Mutating a nanobody against an HxlR family regulator

Target, a DNA-binding HxlR family transcriptional regulator from Actinoplanes campanulatus: MATDILRRVGEKWSVLLLAVLQHGPRSFNQLDRTVEGLSRRILTRTLRALEGDGLISRRPAGDRMEYALTDLGRSLLPLIVAIGEWAFEHAPQIEAARQRGGVR

Starting nanobody: QVQLVESGGGLVQAGGSLRLSCAASGRTSSIPTVGWFRQAPGKEREFVAAISIPYDFKYYADSVKGRFTISRDNAKNTVYLQMNSLKPEDTAVYYCAAKGRWSLDFTDESLYNYWGQGTQVTVSS

A model of the two together, with the target as the first chain:
Amino acid sequence: MATDILRRVGEKWSVLLLAVLQHGPRSFNQLDRTVEGLSRRILTRTLRALEGDGLISRRPAGDRMEYALTDLGRSLLPLIVAIGEWAFEHAPQIEAARQRGGVR
Amino acid sequence: QVQLVESGGGLVQAGGSLRLSCAASGRTSSIPTVGWFRQAPGKEREFVAAISIPYDFKYYADSVKGRFTISRDNAKNTVYLQMNSLKPEDTAVYYCAAKGRWSLDFTDESLYNYWGQGTQVTVSS
Repeated sequence: MATDILRRVGEKWSVLLLAVLQHGPRSFNQLDRTVEGLSRRILTRTLRALEGDGLISRRPAGDRMEYALTDLGRSLLPLIVAIGEWAFEHAPQIEAARQRGGVR
Repeated sequence: QVQLVESGGGLVQAGGSLRLSCAASGRTSSIPTVGWFRQAPGKEREFVAAISIPYDFKYYADSVKGRFTISRDNAKNTVYLQMNSLKPEDTAVYYCAAKGRWSLDFTDESLYNYWGQGTQVTVSS
């Protein structure tokens, strides 16, 4: 469902794993070593969800399996970046609105 | 427009710990990402760790994962690199760097617009 994909772009770990994979395929252990604060259990669930959405694929690499972005997953990255750029560009405006709310 | 000043470097025995600080001043609201790079003698500068908004992503080079921890104190505009279980191969000049634009590529030093002068870390065996 389209709403499931929108949920993925709001999930910290999904976004970070896609970002890591833009640099090329990674094994499970390489991803585990790269991403702080992500337990192996949550890593497994997140990878399976991303694979189930068709955003990443599993493939053999010697004696181990590795994960890679699919064409679909790669096409999603610029959209995630655009949302992040919008958020950053408008952070001063958002902060100013918070200041008008009485927070110093 | 943004100035970065590193501190906390020094000499430490293998297995020891150091905490580096990167104090930012100027238009700090314009820096979404702060990263640490290092350059050992005779080697190219390499990525170490980064922390980025909006998700507070923390991203580490394989060689330091589990030993180094990056963190941020927004009130002080300061990013920290806690380095534990130091090894002689961690000996390098450590640079703090900042990006002026948000992106999902944390390791490419060409995307970092602001750089500190560096602080020496020496790990003796």

The site is mostly helical and draws on target stretches Lys12 to Glu36 and Leu77 to Phe88. Numbering is sequential along each chain, with no antibody scheme. All structures and binding changes come from computer prediction, not laboratory measurement. Each mutant is made from, and compared with, the best nanobody so far, called the working design.

1. D56G removes a CDR2 side chain with no steady target contact. Is this mutant predicted to bind less well than the working design? Result: No, comparable binding is predicted, and the mutation is set aside. Gly56 also lacks steady contact, though binder Asp105 gains a hydrogen bond to target His23.

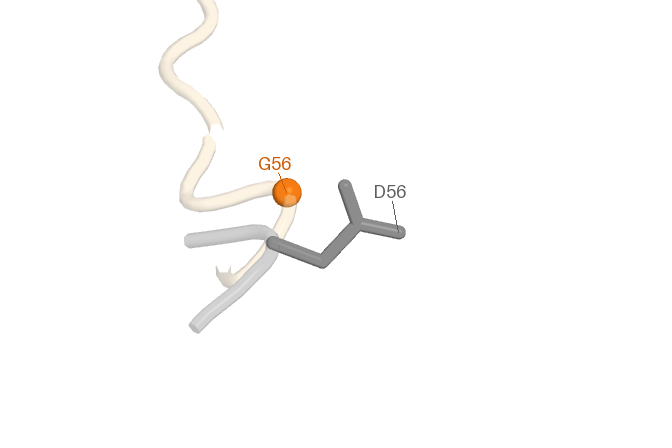
D56G, with the old side chain gray and the new orange; target residues, otherwise blue, are too distant to draw. Dashes in these pictures mark polar contacts in a single prediction; the text goes by what most predictions agree on, which may be fewer bonds.

2. D105P replaces a CDR3 aspartate resting against target His23. On a budget that covers only improvements, does it qualify? Result: It doesn't; predicted binding goes down. The mutant cannot be placed reliably, perhaps because proline restricts the loop's backbone.

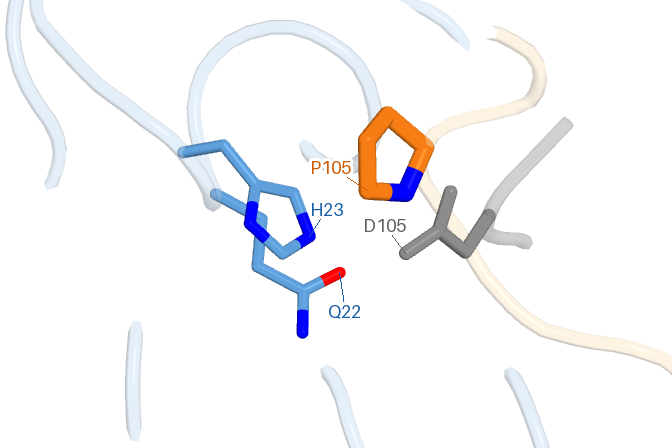
D105P beside target Gln22 and His23.

3. P32W in CDR1 joins G100V, W102Q and T107Y in CDR3. Binder Pro32 meets target Phe88, which binder Gly100 grazes; binder Trp102 covers target Val81, Gly84 and Phe88; binder Thr107 brushes target His23. What would you expect these mutations to do to binding? Result: Probably weaken it. No dependable pose emerges. Losing the aromatic ring may matter, but no single mutation can be blamed.

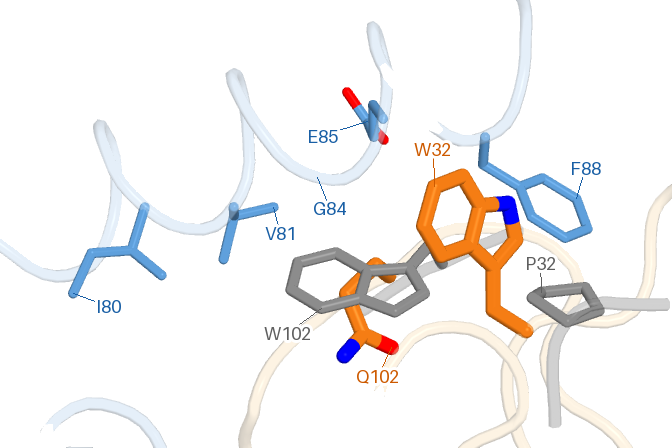
W102Q and P32W near target Val81, Gly84 and Phe88.

4. F57Y alters a CDR2 ring touching target Lys12 and Leu16. L104I alters a CDR3 leucine nestled among target Val15, Ala19, Ile80 and Val81, its backbone hydrogen-bonded to target Gln22. After both, how well is the nanobody expected to bind? Result: Probably less well than before. Its placement is uncertain; the added hydroxyl or the shifted branch may fit these largely nonpolar surfaces poorly.

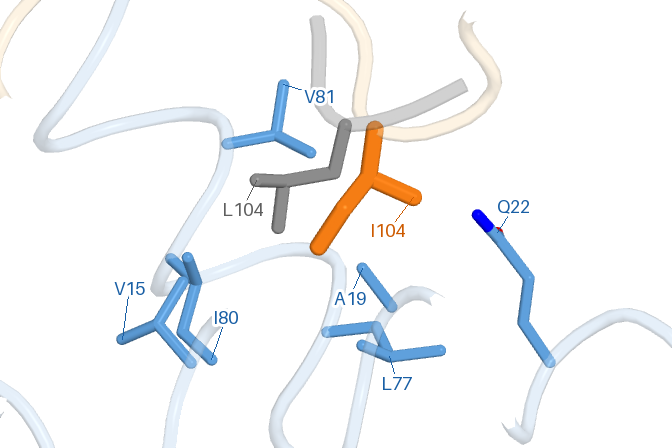
L104I among target Val15, Ala19, Gln22, Ile80 and Val81.

5. S30N, Y55W, Y59Q and R101K span all three CDRs. Binder Ser30 grazes target Phe88, binder Tyr55 meets target Lys12, binder Tyr59 meets target Val20 and Thr34, and binder Arg101 forms a salt bridge with target Glu85. Is weaker binding predicted? Result: No, comparable binding is expected. Trp55 adds target Val15 and Leu16, while Gln59 and Lys101 make only glancing contacts, so gains and losses may cancel.

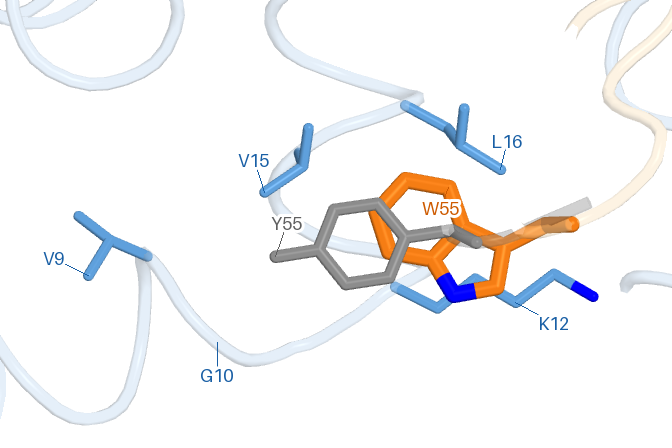
Y55W beside target Lys12, Val15 and Leu16.

6. Y55D, D56E and K58N in CDR2 accompany W102H. Binder Tyr55 touches target Lys12, binder Asp56 has no steady partner, binder Lys58 pairs with target Glu36, and binder Trp102 covers target Val81, Gly84 and Phe88. Does this set qualify as an improvement? Result: It doesn't; predicted binding falls. No reliable complex is modelled. Reduced aromatic surface is one plausible cause.

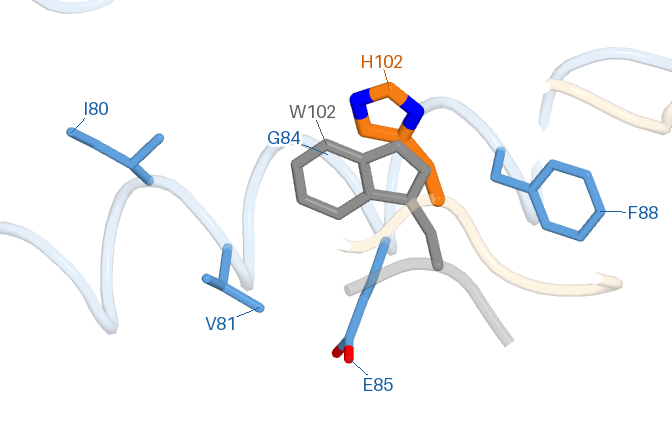
W102H near target Val81, Gly84 and Phe88.

7. W102Y shrinks the CDR3 ring lying over target Val81, Gly84 and Phe88. What would you expect it to do to binding, if anything? Result: Probably nothing. Tyr102 packs against target Val81, Gly84 and Glu85, suggesting that another broad ring can cover the space glycine leaves on this helix.

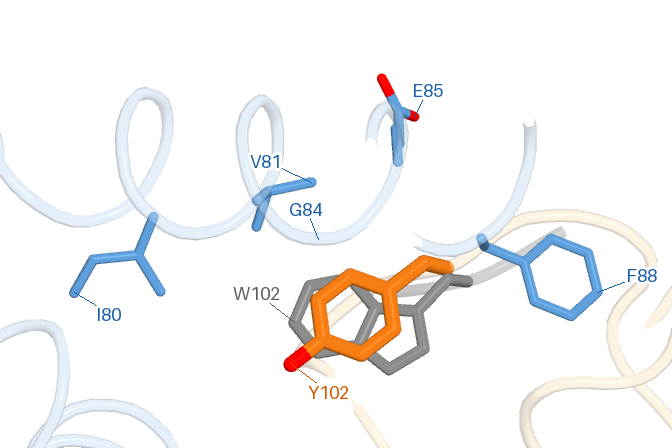
W102Y against target Val81, Gly84, Glu85 and Phe88.

8. P32V replaces the CDR1 proline resting on target Phe88. How well does the nanobody bind afterward? Result: Less well, by prediction. There is no trustworthy pose, but valine's branching next to the backbone may reshape the loop in this design.

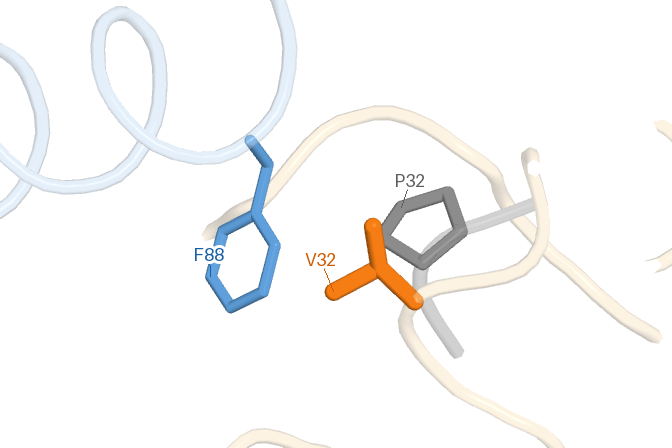
P32V beside target Phe88.

9. S30V replaces the CDR1 serine that grazes target Phe88. Would this mutant be expected to bind less well? Result: No, similar binding is predicted. The nonpolar Val30 settles against that ring, apparently adding too little to matter.

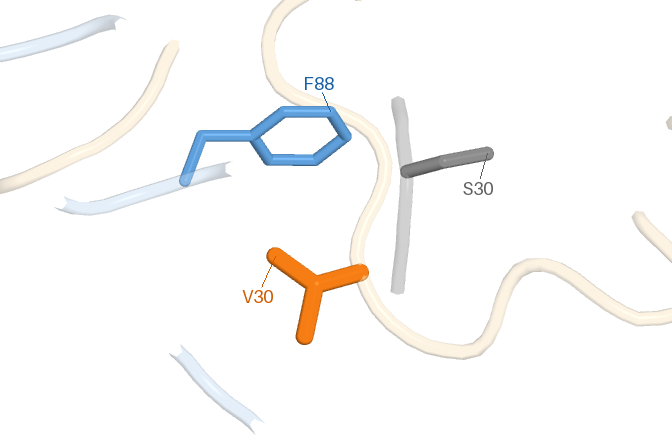
S30V beside target Phe88, with the old binder laid onto the new pose.

10. S30R, I53L, F57I and T107Q come together. Binder Ser30 grazes target Phe88, binder Ile53 leans on it, binder Phe57 meets target Lys12 and Leu16, and binder Thr107 brushes target His23. Does this mutant earn a place in the budget? Result: It doesn't; predicted binding is flat, and the starting nanobody remains the working design. Arg30 hydrogen-bonds to the backbone of target Glu89, perhaps offsetting losses: Leu53 and Gln107 lack steady contacts, Ile57 keeps only target Leu16, and binder Lys58 loses its salt bridge.

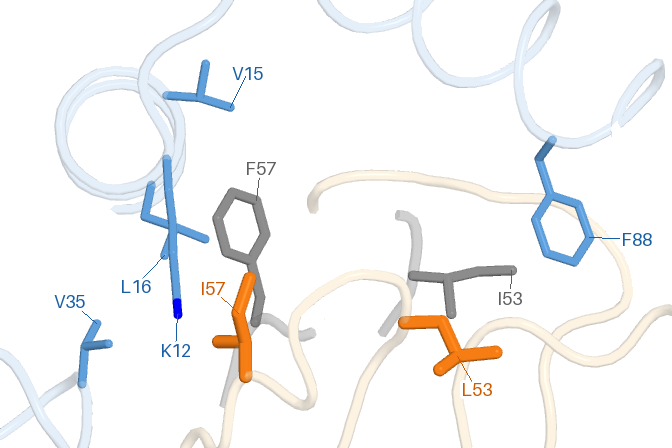
F57I and I53L with target Lys12, Leu16 and Phe88.

11. P32A replaces the proline against target Phe88, and K99Q neutralizes a CDR3 lysine with no steady target contact. After both, how well does the nanobody bind? Result: Better than before, by prediction, and this becomes the working design. Ala32 still meets target Phe88, while binder Lys58 loses its salt bridge to target Glu36. The contacts do not explain the gain, and neither mutation can claim it alone.

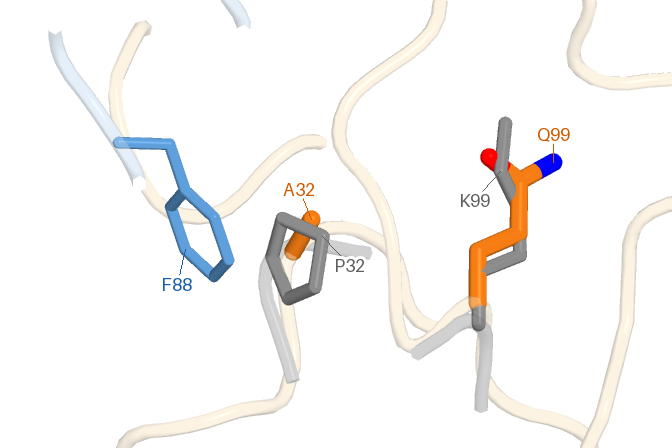
P32A and K99Q with target Phe88.

12. W102L puts a smaller, aliphatic side chain where tryptophan covers target Val81, Gly84 and Phe88. What would you expect it to do to binding? Result: Probably strengthen it, so the mutation is carried forward. Leu102 lies against target Gly84 and Glu85, with a backbone hydrogen bond to the latter. Binder Tyr55 gains target Val15 and Leu16, binder Phe57 trades target Lys12 for Val20, and binder Lys58 and Tyr60 loosen from target Glu36. A shift toward nonpolar packing may explain the gain.

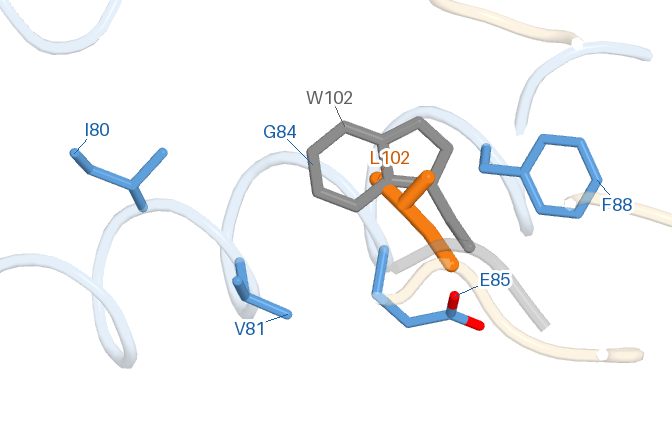
W102L near target Gly84, Glu85 and Phe88.

13. S29L enlarges a CDR1 serine that only skims target Phe88. Compared with the working design, is weaker binding expected? Result: Yes, far weaker binding is predicted. The mutant has no reliable placement, and so slight an original contact does not explain the drop.

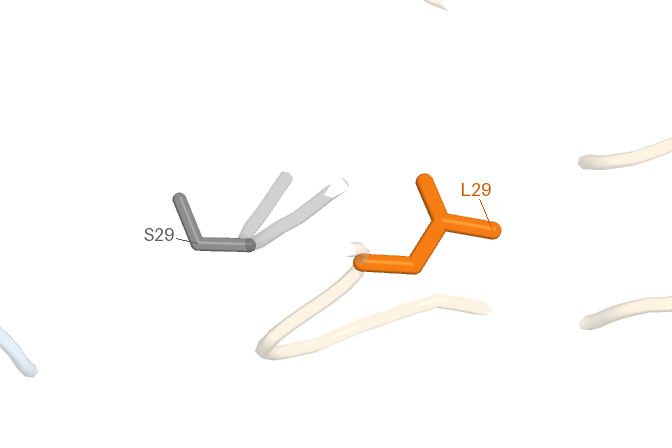
S29L laid onto the earlier design's pose, with no target residue close enough to draw.

14. R101Y replaces the CDR3 arginine against target Glu85, and L104F the leucine that meets target Ala19 and Val81 and hydrogen-bonds to target Gln22. Does the pair qualify as an improvement? Result: It doesn't; predicted binding drops sharply. No convincing pose remains. Phenylalanine may crowd the leucine's niche, or losing the positive charge beside a glutamate may hurt.

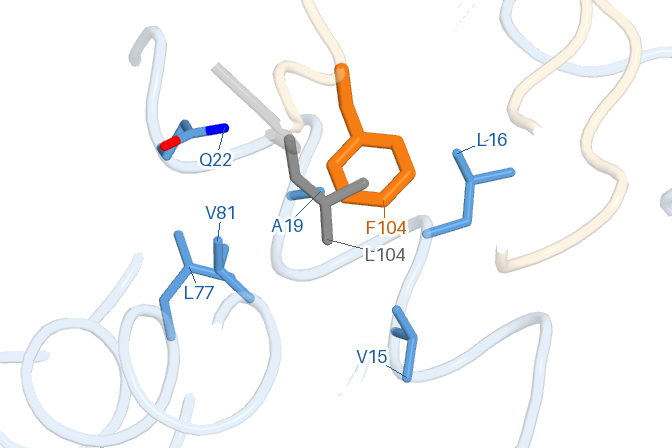
L104F among target Val15, Ala19, Gln22 and Val81.

15. L104V alone shortens that leucine between target Ala19 and Val81. What effect on binding would you expect? Result: Probably a severe weakening. The pose is uncertain, but valine plausibly cannot reach far enough between the helices.

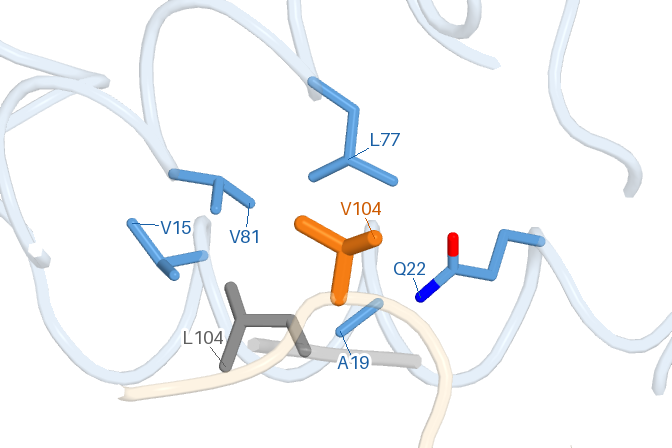
L104V laid onto the earlier design's pose, near target Ala19, Gln22 and Val81.

16. S29L, S52F, K58R and L102W are combined. Binder Ser29 skims target Phe88; in CDR2, Ser52 has no steady contact and Lys58 brushes target Thr34 and Glu36; binder Leu102 meets target Gly84 and Glu85. How well does the nanobody bind now? Result: Far better, by prediction, and all four mutations enter the working design. Trp102 spans target Ile80, Val81, Gly84, Glu85 and Phe88, while Leu29, Phe52 and Arg58 touch little or nothing. Binder Tyr55 and Leu104 add target Lys12 and Val15, respectively, though binder Pro54 and Arg101 lose packing. Since leucine earlier beats tryptophan at 102 and S29L alone does badly, these effects seem to depend on the surrounding sequence.

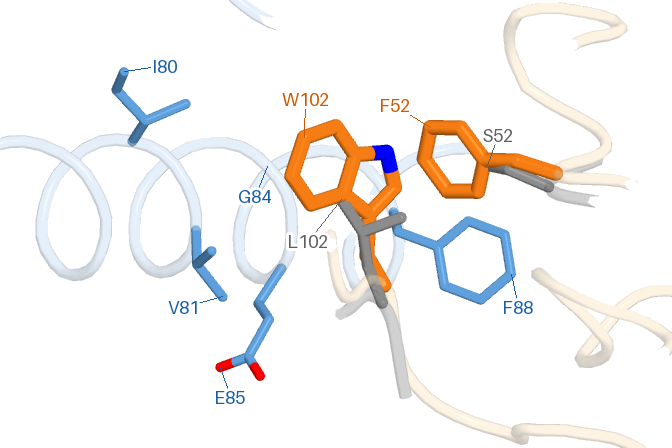
L102W and S52F with target Ile80, Val81, Gly84, Glu85 and Phe88.

17. W102V shrinks the side chain spanning target Ile80 to Phe88, and L104Q puts an amide where leucine meets target Val15, Ala19 and Val81. Is this mutant predicted to bind less well? Result: Yes, much weaker binding is predicted. No dependable complex emerges, plausibly because both mutations strip hydrophobic surface from CDR3.

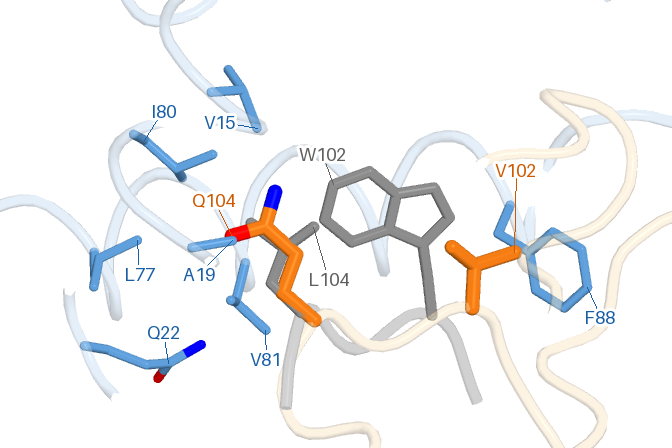
L104Q and W102V laid onto the earlier design's pose, near target Val15, Ala19, Val81 and Phe88.

18. L29R, S30D and A32V in CDR1 accompany Y55K. Binder Leu29 and Ser30 graze target Phe88, binder Ala32 rests on it, and binder Tyr55 covers target Lys12, Val15 and Leu16. Does this set merit the budget? Result: It doesn't; predicted binding falls steeply. CDR1 keeps its contacts, but Lys55 merely brushes target Lys12. Binder Phe57 trades target Val35 for Lys12, and binder Arg58 and Tyr60 engage target Glu36. Lost ring packing and like charges at Lys55 are plausible causes, though untested alone.

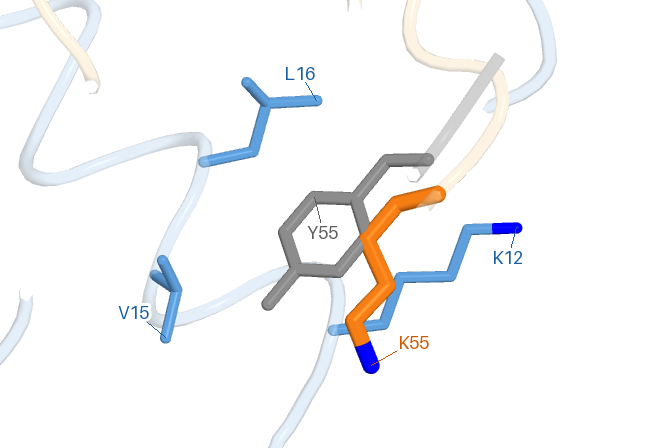
Y55K beside target Lys12, Val15 and Leu16.

19. S103E puts a negative charge where a CDR3 serine lightly touches target Val81. What would you expect it to do to binding? Result: Probably strengthen it, and the mutation is kept. Glu103 still only grazes that valine, but binder Arg101 regains packing against target Glu85, so the benefit may come indirectly through the loop's shape.

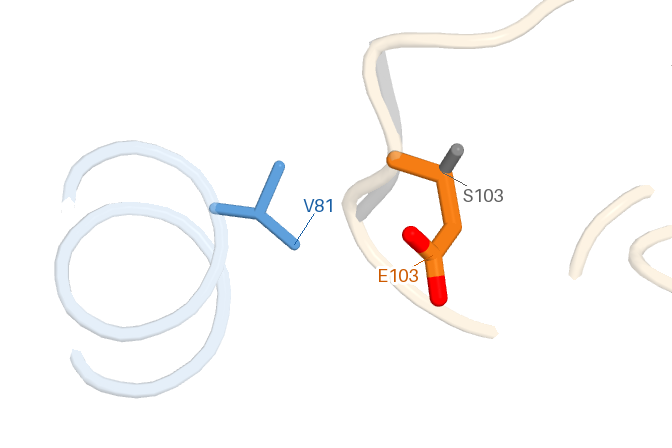
S103E beside target Val81.

Mutant 19 is the best design overall and is predicted to bind far better than the start. It carries S29L, P32A, S52F, K58R, K99Q and S103E.

Final nanobody: QVQLVESGGGLVQAGGSLRLSCAASGRTLSIATVGWFRQAPGKEREFVAAIFIPYDFRYYADSVKGRFTISRDNAKNTVYLQMNSLKPEDTAVYYCAAQGRWELDFTDESLYNYWGQGTQVTVSS

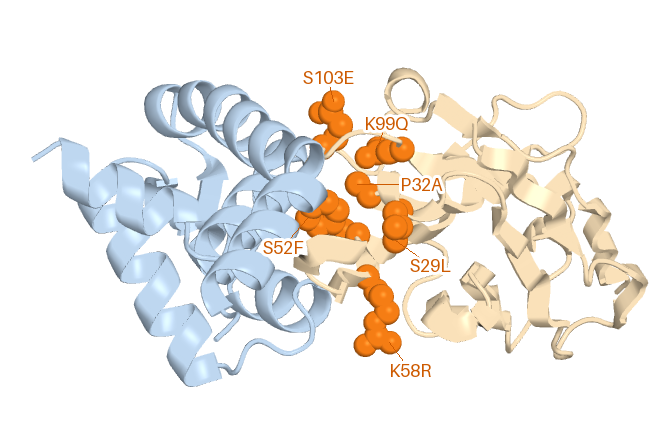
The final complex, with the target pale blue, the binder pale orange and side chains that differ from the start as orange spheres.

What does this target want from a binder? The predictions favor a hydrophobic CDR3 core. Binder Leu104 fits among target Val15, Ala19 and Val81, with a backbone hydrogen bond to target Gln22; every mutant replacing it fares worse, though only valine is tried alone. Binder position 102 needs a sizeable, mostly nonpolar side chain over target Gly84. Tryptophan serves in the final design, and tyrosine and leucine serve in earlier backgrounds.

Around that core, the predictions favor aromatic rings at binder positions 55 and 57 against target Leu16 and its neighbors, with binder Ala32 against target Phe88 and binder Tyr59 against target Thr34. Binder Arg101 and framework Lys65 supply positive partners for target Glu85 and Glu36, respectively.

The predictions argue against proline at binder position 105 and valine at 32 and, on evidence from combined mutations only, against a charge at 55 or a small or strongly polar residue at 102. Binder positions with little contact, such as 29 and 103, can still change predicted binding, so each mutation is best judged in the sequence that will carry it.